# Substitutions in a nanobody modelled against a DUF2007 domain-containing protein

The target was a DUF2007 domain-containing protein from Eubacteriales.

Target sequence: MTQYCNRCCLPFDGECCPVCGRKNAKQIGPNDLCFLTEKEQLWSGMLADVLNQQKIPFVQKNVFGAGMAMKIGLMNERIRFYVFYGHLAEAKMIVDELFSPLSEE

Starting nanobody, numbered sequentially rather than by an antibody scheme: QVQLVESGGGLVRPGGSLRLSCAASGSGFVLVIMGWYRQAPGKQRELVARINFAGDTEYADSVKGRFTISRDNAKNAVYLQMNSLKPEDTAVYYCNARLLGQPGVQYWGQGTQVTVSS

This is the structural model for those sequences.
């Protein structure tokens, strides 16, 4: 049975979350929010547009705080994407297709 | 339903230039990879250039430095700027696309003739 770590937003198999080591996991459900990918701001807009076109709900979170970016004088945010577990496999395939290298074919 | 429509072919002198365009008509799809292939009489169709969704490119060795592929994701269009054309570039040029969620499936345009001759 696939478990869910609500702290790391990860589905996993086994006794403990592989990232944080906690055992207080529950059985994963289709509405549990899961980490999908992290992209630079340039690519995050493009990925968001595609997920919207594919009717996949998602959540975005900034990795850098705004105060930190202003302190260095450059805006170089990274964006984490999260999707419900019921969409995770489909969303992973989308990311893989969009960002796969050309030369490996 | 996706239809690919090429334009911009024609007759040109050696050393000349042409710009090919290909537009995908329809809605409800995402173009993951677009590209140009060519086929000369009696030969197999060969890759000329391709470009992925993020703008990474790949070129056949025979056209590197002379041809440039680009895409406009908002218009669902791909372009091929062909400079320093040679008689051996004479072929029918086909637009090609692969759509998100359709692994192993390729869409082809009808082709546009490019003739490089004195």
């Amino acid at each position: 049975m696939t478990q869910y770590c609500n702290r790391c937003c990860l589905p996993f198999d086994g006794e403990c979350c592989p990232v944080c080591g906690r055992k207080n996991a529950k059985q994963i459900g289709p509405n549990d929010l899961c980490f999908l990918t992290e992209k630079e701001q340039l690519w995050s807009g493009m990925l968001a547009d595609v997920l919207n076109q594919q009717k996949i709900p998602f959540v975005q979170k900034n990795v850098f705080g705004a105060g930190m970016a202003m302190k260095i004088g450059l805006m170089n945010e990274r964006i984490r994407f999260y999707v419900f577990y019921g969409h995770l496999a489909e969303a992973k395939m989308i990311v893989d297709e969009l960002f796969s290298p050309l030369s490996e074919e | 339903q996706v239809q690919l429509v090429e334009s911009g072919g024609g007759l040109v002198r050696p050393g000349g230039s042409l710009r090919l365009s290909c537009a995908a008509s329809g809605s409800g799809f995402v173009l993951v990879i677009m590209g140009w292939y060519r086929q000369a009489p009696g030969k197999q169709r060969e890759l000329v250039a391709r470009i992925n969704f993020a703008g990474d490119t790949e070129y056949a060795d025979s056209v590197k430095g002379r041809f440039t592929i680009s895409r406009d994701n908002a218009k669902n269009a791909v372009y091929l700027q062909m400079n320093s054309l040679k008689p051996e570039d004479t072929a029918v040029y086909y637009c090609n696309a692969r759509l998100l969620g359709q692994p192993g499936v390729q869409y082809w345009g009808q082709g546009t003739q490019v003739t490089v001759s004195s």

All structures and binding outcomes described here were computed, and none was measured experimentally.

## 1. L100F

The CDR3 substitution L100F weakened the modelled interaction relative to the reference, the best design so far and initially the starting nanobody. The leucine had rested against Q54, I94 and E97 on the target's helices, whereas the mutant could not be placed reliably. A rigid aromatic ring may have fitted this surface poorly.

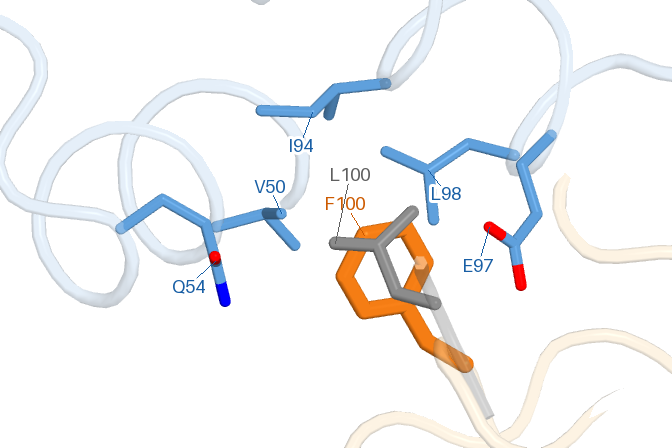
L100F near target Q54, I94 and E97, with the old side chain in gray, the new one in orange and target residues in blue. These views use one predicted model apiece and draw its polar contacts as dashes; the text goes by what most predictions agree on, which may be fewer bonds.

## 2. I33V and R50Y

Combining I33V in CDR1 with R50Y in CDR2 also gave a weaker modelled interaction. Both original residues had lain against L102 in a target loop, and the arginine had hydrogen-bonded to its backbone. No dependable binding arrangement emerged. Valine offers less nonpolar surface and tyrosine lacks arginine's charge and flexibility, but their effects were not separated.

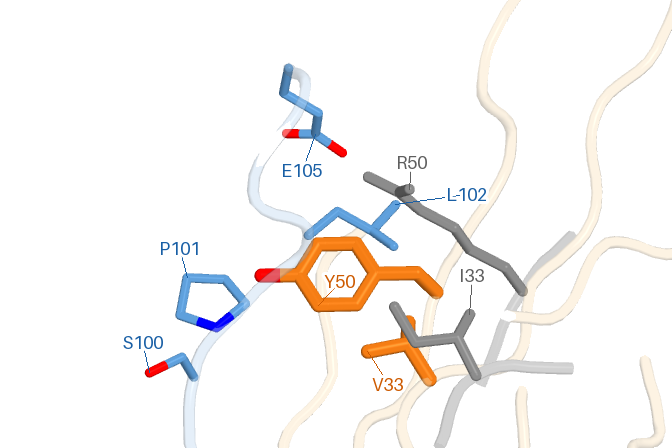
I33V and R50Y beside target S100, P101, L102 and E105.

## 3. F29W

With F29W in CDR1, the modelled interaction was essentially unchanged, and the reference was retained. Both rings only grazed target Q53, suggesting that the extra bulk found little to cover. Elsewhere, binder R50 gained a salt bridge to target E105, with no evident net benefit.

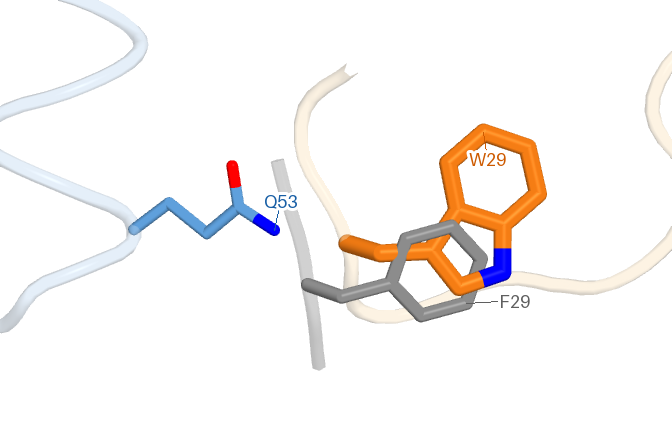
F29W beside target Q53.

## 4. F53I

The modelled interaction became weaker with F53I in CDR2. Phenylalanine had covered a hydrophobic helical patch formed by target M46, V50 and L98, and its replacement left the complex poorly defined. Isoleucine is also nonpolar, so the patch probably required the ring's size or flat shape as well.

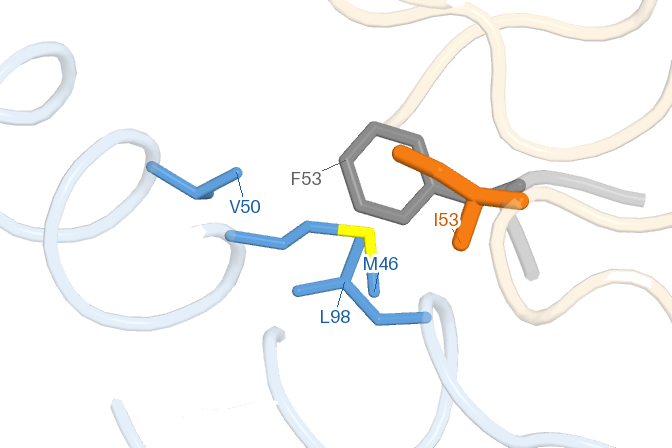
F53I near target M46, V50 and L98.

## 5. L100V

L100V lowered the predicted strength of the interaction. Leucine's packing against target Q54, I94 and E97 had no reliable counterpart in the mutant's model. Valine is shorter and branches nearer the backbone, so it may have failed to fill the same space.

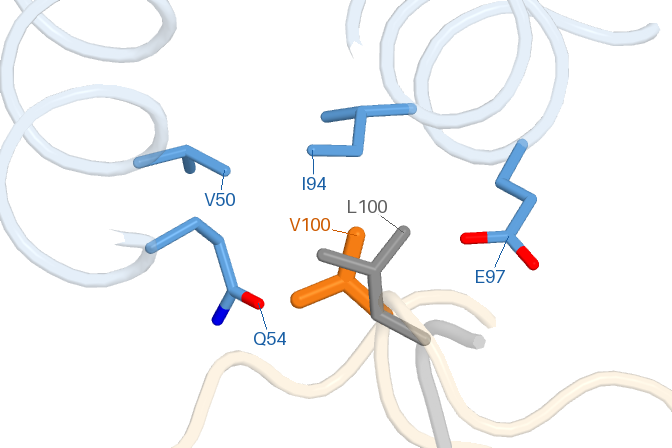
L100V near target V50, Q54, I94 and E97.

## 6. L100Y

L100Y likewise left the modelled interaction weaker. The mutant's position was too uncertain to show whether tyrosine could replace leucine against target Q54, I94 and E97. As with phenylalanine, the ring may have been the wrong shape, and the added hydroxyl brought no rescue.

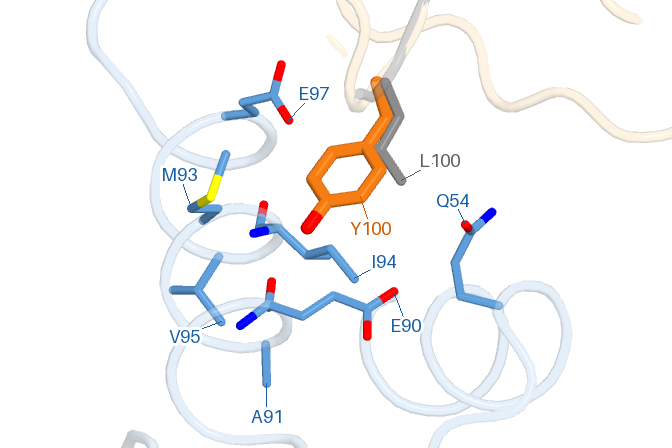
L100Y, overlaid on the reference's pose, near target Q54, E90, I94 and E97.

## 7. I51W and E58Y

A weaker modelled interaction followed the paired CDR2 substitutions I51W and E58Y. The original residues had only brushed target L102, yet the mutant had no well-defined placement. Such marginal contacts did not explain the loss. Either large ring might have disturbed the neighbouring residues of CDR2.

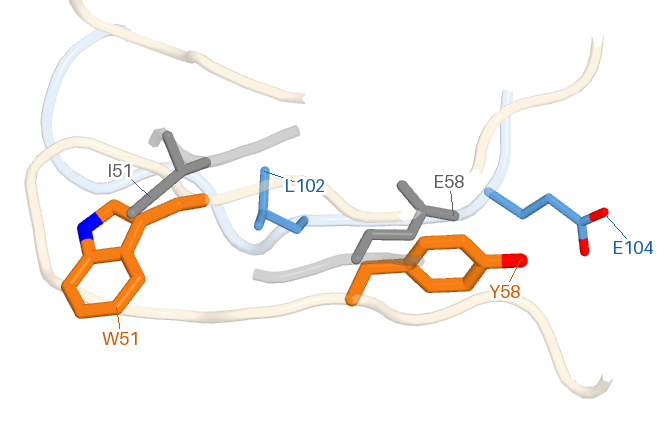
I51W and E58Y with target L102 and E104.

## 8. L100N

The L100N mutant had a weaker modelled interaction than the reference. Its docking was uncertain, so no contacts could be assigned in place of those with target Q54, I94 and E97. Asparagine is roughly leucine-shaped but polar, making it a poor partner for I94. Together, the substitutions here suggested a need for both leucine's shape and its hydrophobicity.

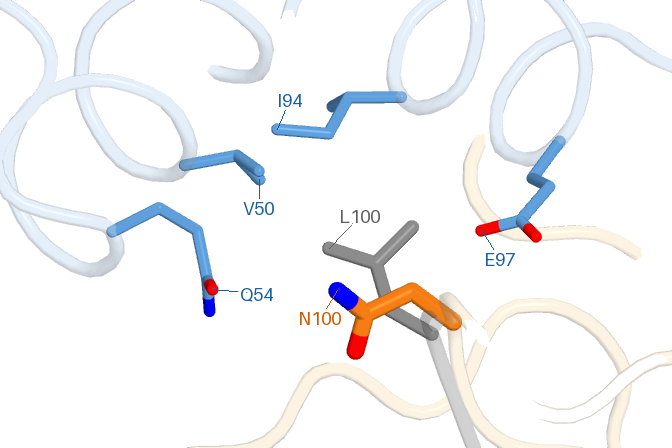
L100N near target V50, Q54, I94 and E97.

## 9. I33E

Introducing I33E in CDR1 weakened the modelled interaction. Isoleucine had made nonpolar contact with target L102, while the glutamate mutant yielded no trustworthy complex. Placing a carboxylate against leucine probably cost hydration without offering a polar partner in return.

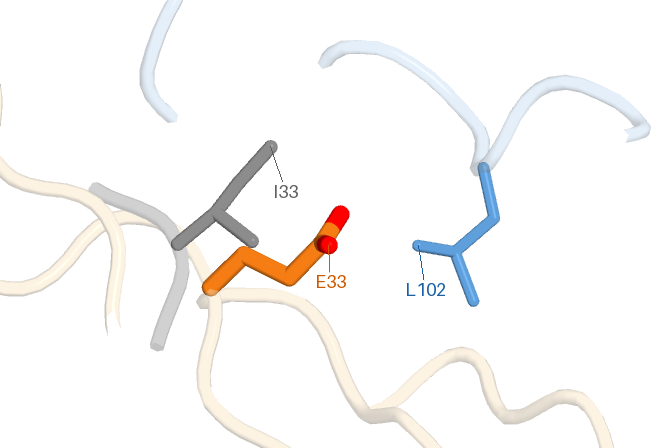
I33E beside target L102.

## 10. F53T

For F53T, the modelled interaction was again weaker. The ring that had spanned target M46, V50 and L98 was gone, and the binder's orientation became uncertain. Threonine is small and partly polar, so this result agreed with F53I in suggesting that the patch needed a broad hydrophobic face.

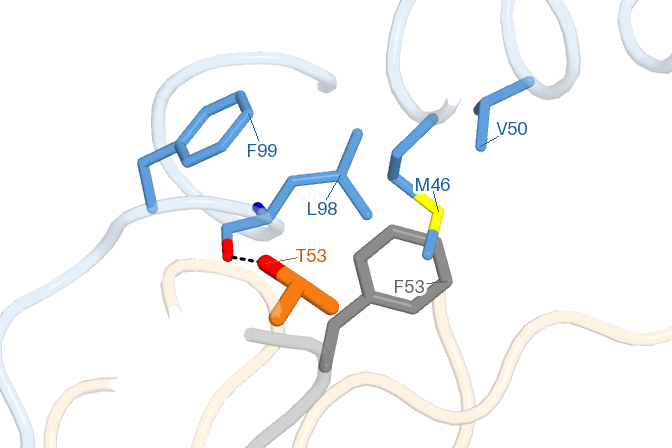
F53T near target M46, V50, L98 and F99.

## 11. N52D

N52D in CDR2 made the modelled interaction weaker. Asparagine had sat against target L102, but the aspartate mutant could not be positioned with confidence. The two side chains are nearly equal in size, which pointed to the new charge or the lost hydrogen-bond donor as the likely cause.

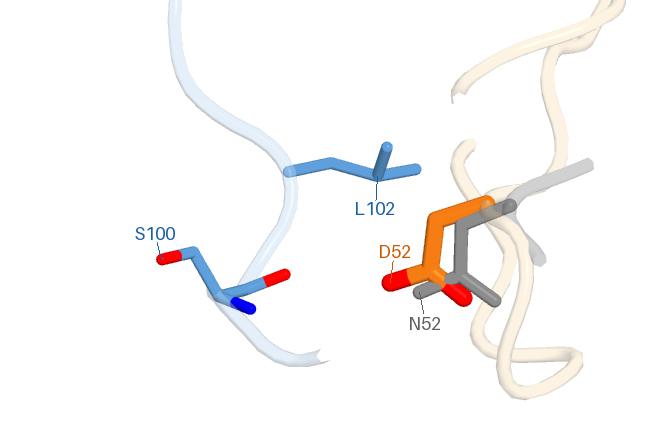
N52D beside target S100 and L102.

## 12. E58P

E58P in CDR2 made no appreciable difference to the modelled interaction and was not kept. Proline packed against target L102, which glutamate had scarcely reached. Binder R50 moved its hydrogen bond from the backbone of target L102 to that of S103, and binder D56 bonded to the L102 backbone instead. These gains and losses may have balanced.

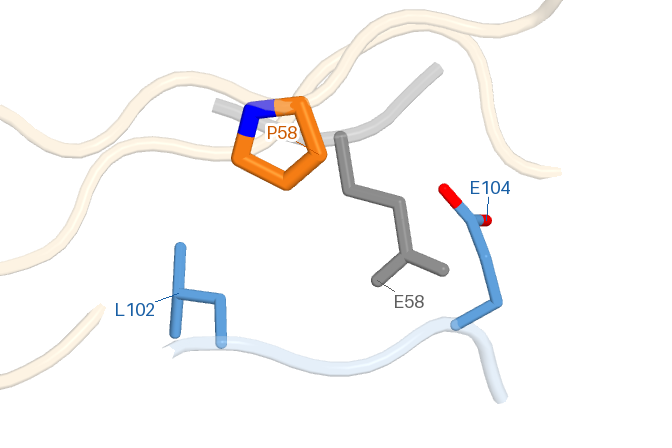
E58P beside target L102 and E104.

## 13. L99A

The modelled interaction stayed about level with L99A in CDR3, and the reference stood. Leucine had made only glancing contact with target E97, so shortening it plausibly cost little. The mutant's placement was unreliable, however, leaving this apparent tolerance in doubt.

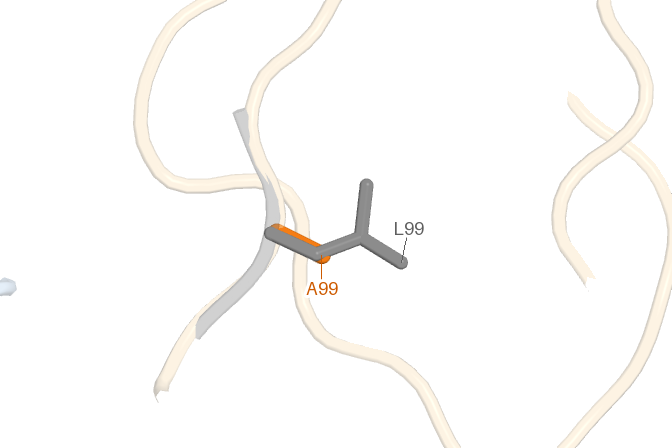
L99A, with no target residue close enough to be drawn.

## 14. A54L and D56H

Together, A54L and D56H in CDR2 left the modelled interaction much as it was, and neither was adopted. Leucine kept alanine's contact with target W43 and also reached F99, while histidine, like aspartate, stayed at the fringe of target L102. Binder R50 lost its hydrogen bond to the L102 backbone, possibly offsetting the added packing.

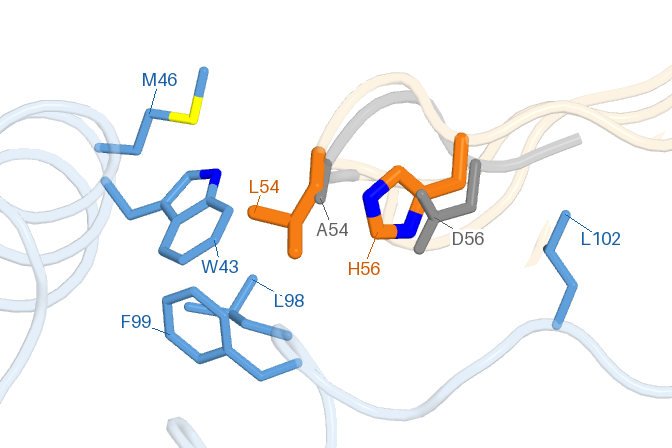
A54L and D56H near target W43, F99 and L102.

## 15. A54P

A54P strengthened the modelled interaction, and this mutant became the reference. Alanine had packed against target W43, whereas proline met both W43 and F99. Its compact ring suits aromatic surfaces and may also have steadied CDR2 next to binder F53. Reaching F99 was probably not the whole explanation, since the leucine-bearing mutant had done so without a net gain.

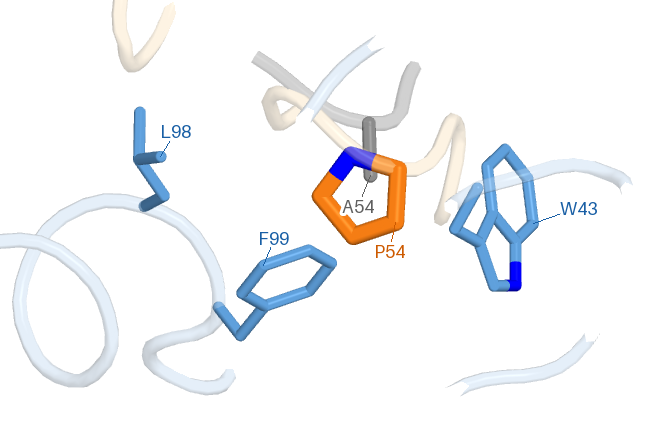
A54P near target W43, L98 and F99.

## 16. P54S and D56N

Against the new reference, P54S with D56N gave a weaker modelled interaction. Serine still contacted target W43 and F99, and asparagine remained as peripheral to target L102 as aspartate had been, so the contacts did not account for the decline. Losing proline's rigidity and nonpolar surface was a plausible cause, although D56N could have contributed.

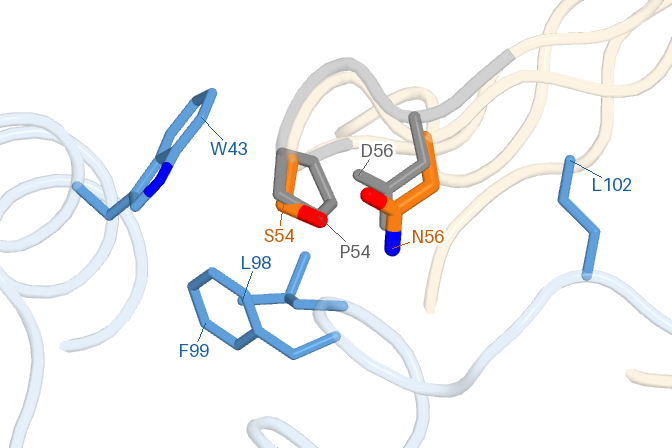
P54S and D56N near target W43, F99 and L102.

## 17. D56E

The modelled interaction grew stronger with D56E, which joined A54P in the reference. Aspartate had hardly reached target L102, but glutamate lay against P101 and L102 of that loop and hydrogen-bonded to the L102 backbone. Since the charge was unchanged, the extra methylene probably supplied the necessary reach.

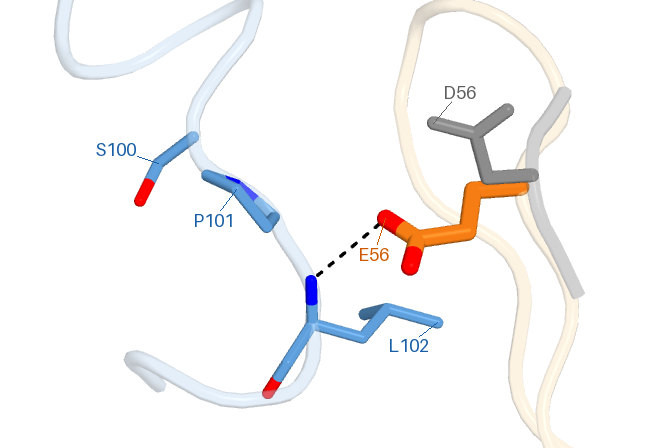
D56E beside target S100, P101 and L102.

## 18. G101K and Q106H

G101K and Q106H, both in CDR3, produced a stronger modelled interaction and were carried forward. Lysine preserved glycine's backbone hydrogen bond to target E97, while adding a salt bridge to E90, a hydrogen bond to Q54 and packing against I94. Its long aliphatic stem and charged tip suited this mixed surface.

Neither residue at binder position 106 contacted the target consistently. Elsewhere, binder R98 gained a salt bridge to target E97 and packing against E105. The contacts made G101K the likelier contributor, but neither substitution was tested alone.

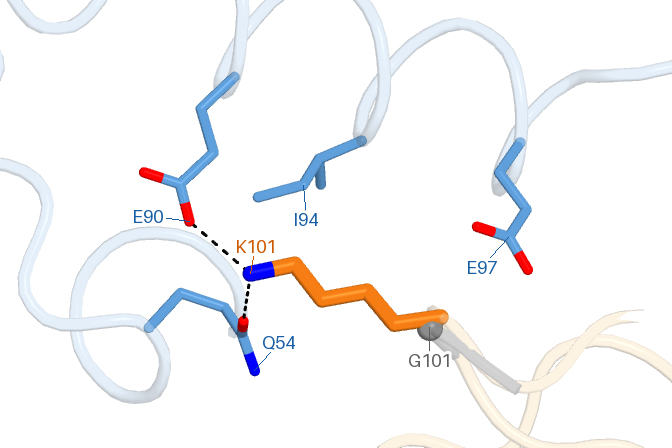
G101K near target Q54, E90, I94 and E97.

## The final design and the target's preferences

The best design carried A54P, D56E, G101K and Q106H. Its modelled interaction was far stronger than that of the starting nanobody, and its interface was predicted with moderate confidence.

Final sequence: QVQLVESGGGLVRPGGSLRLSCAASGSGFVLVIMGWYRQAPGKQRELVARINFPGETEYADSVKGRFTISRDNAKNAVYLQMNSLKPEDTAVYYCNARLLKQPGVHYWGQGTQVTVSS

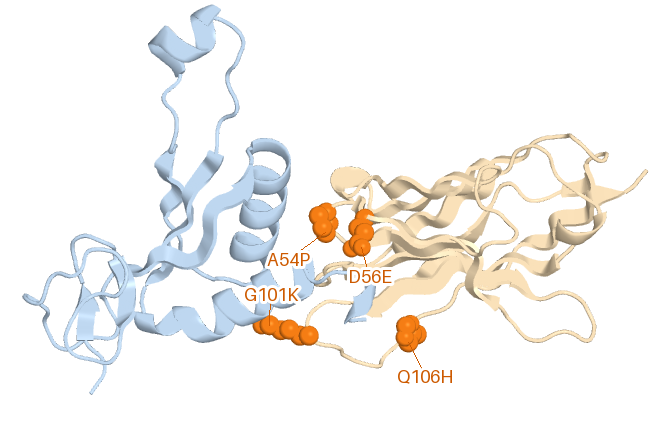
The final complex, with the target in pale blue, the binder in pale orange and side chains differing from the start as orange spheres.

On the target's helices, the predictions favored closely fitting hydrophobic side chains. Binder F53 provided an aromatic face for target M46, V50, L98 and F99, with binder V30 also against V50 and a rigid proline at position 54 against W43 and F99. Binder position 100, facing target Q54, I94, E97 and L98, was best served by leucine.

Around target L102, the predictions favored packing combined with hydrogen bonds to the loop's backbone. Binder I33 supplied nonpolar surface, neutral N52 bonded to target S100, and R50 and E56 had the length to bond to L102. The target's acidic residues appeared to suit long cationic partners, with binder K101 pairing with E90 and binder R98 with E97 and E105, although these were not assessed individually.

The substitutions to avoid, according to the predictions, were smaller side chains at binder position 53, aromatic, shorter or polar ones at 100, and negative charge at 33 or 52. The pairs I33V with R50Y, I51W with E58Y, and P54S with D56N were also disfavored.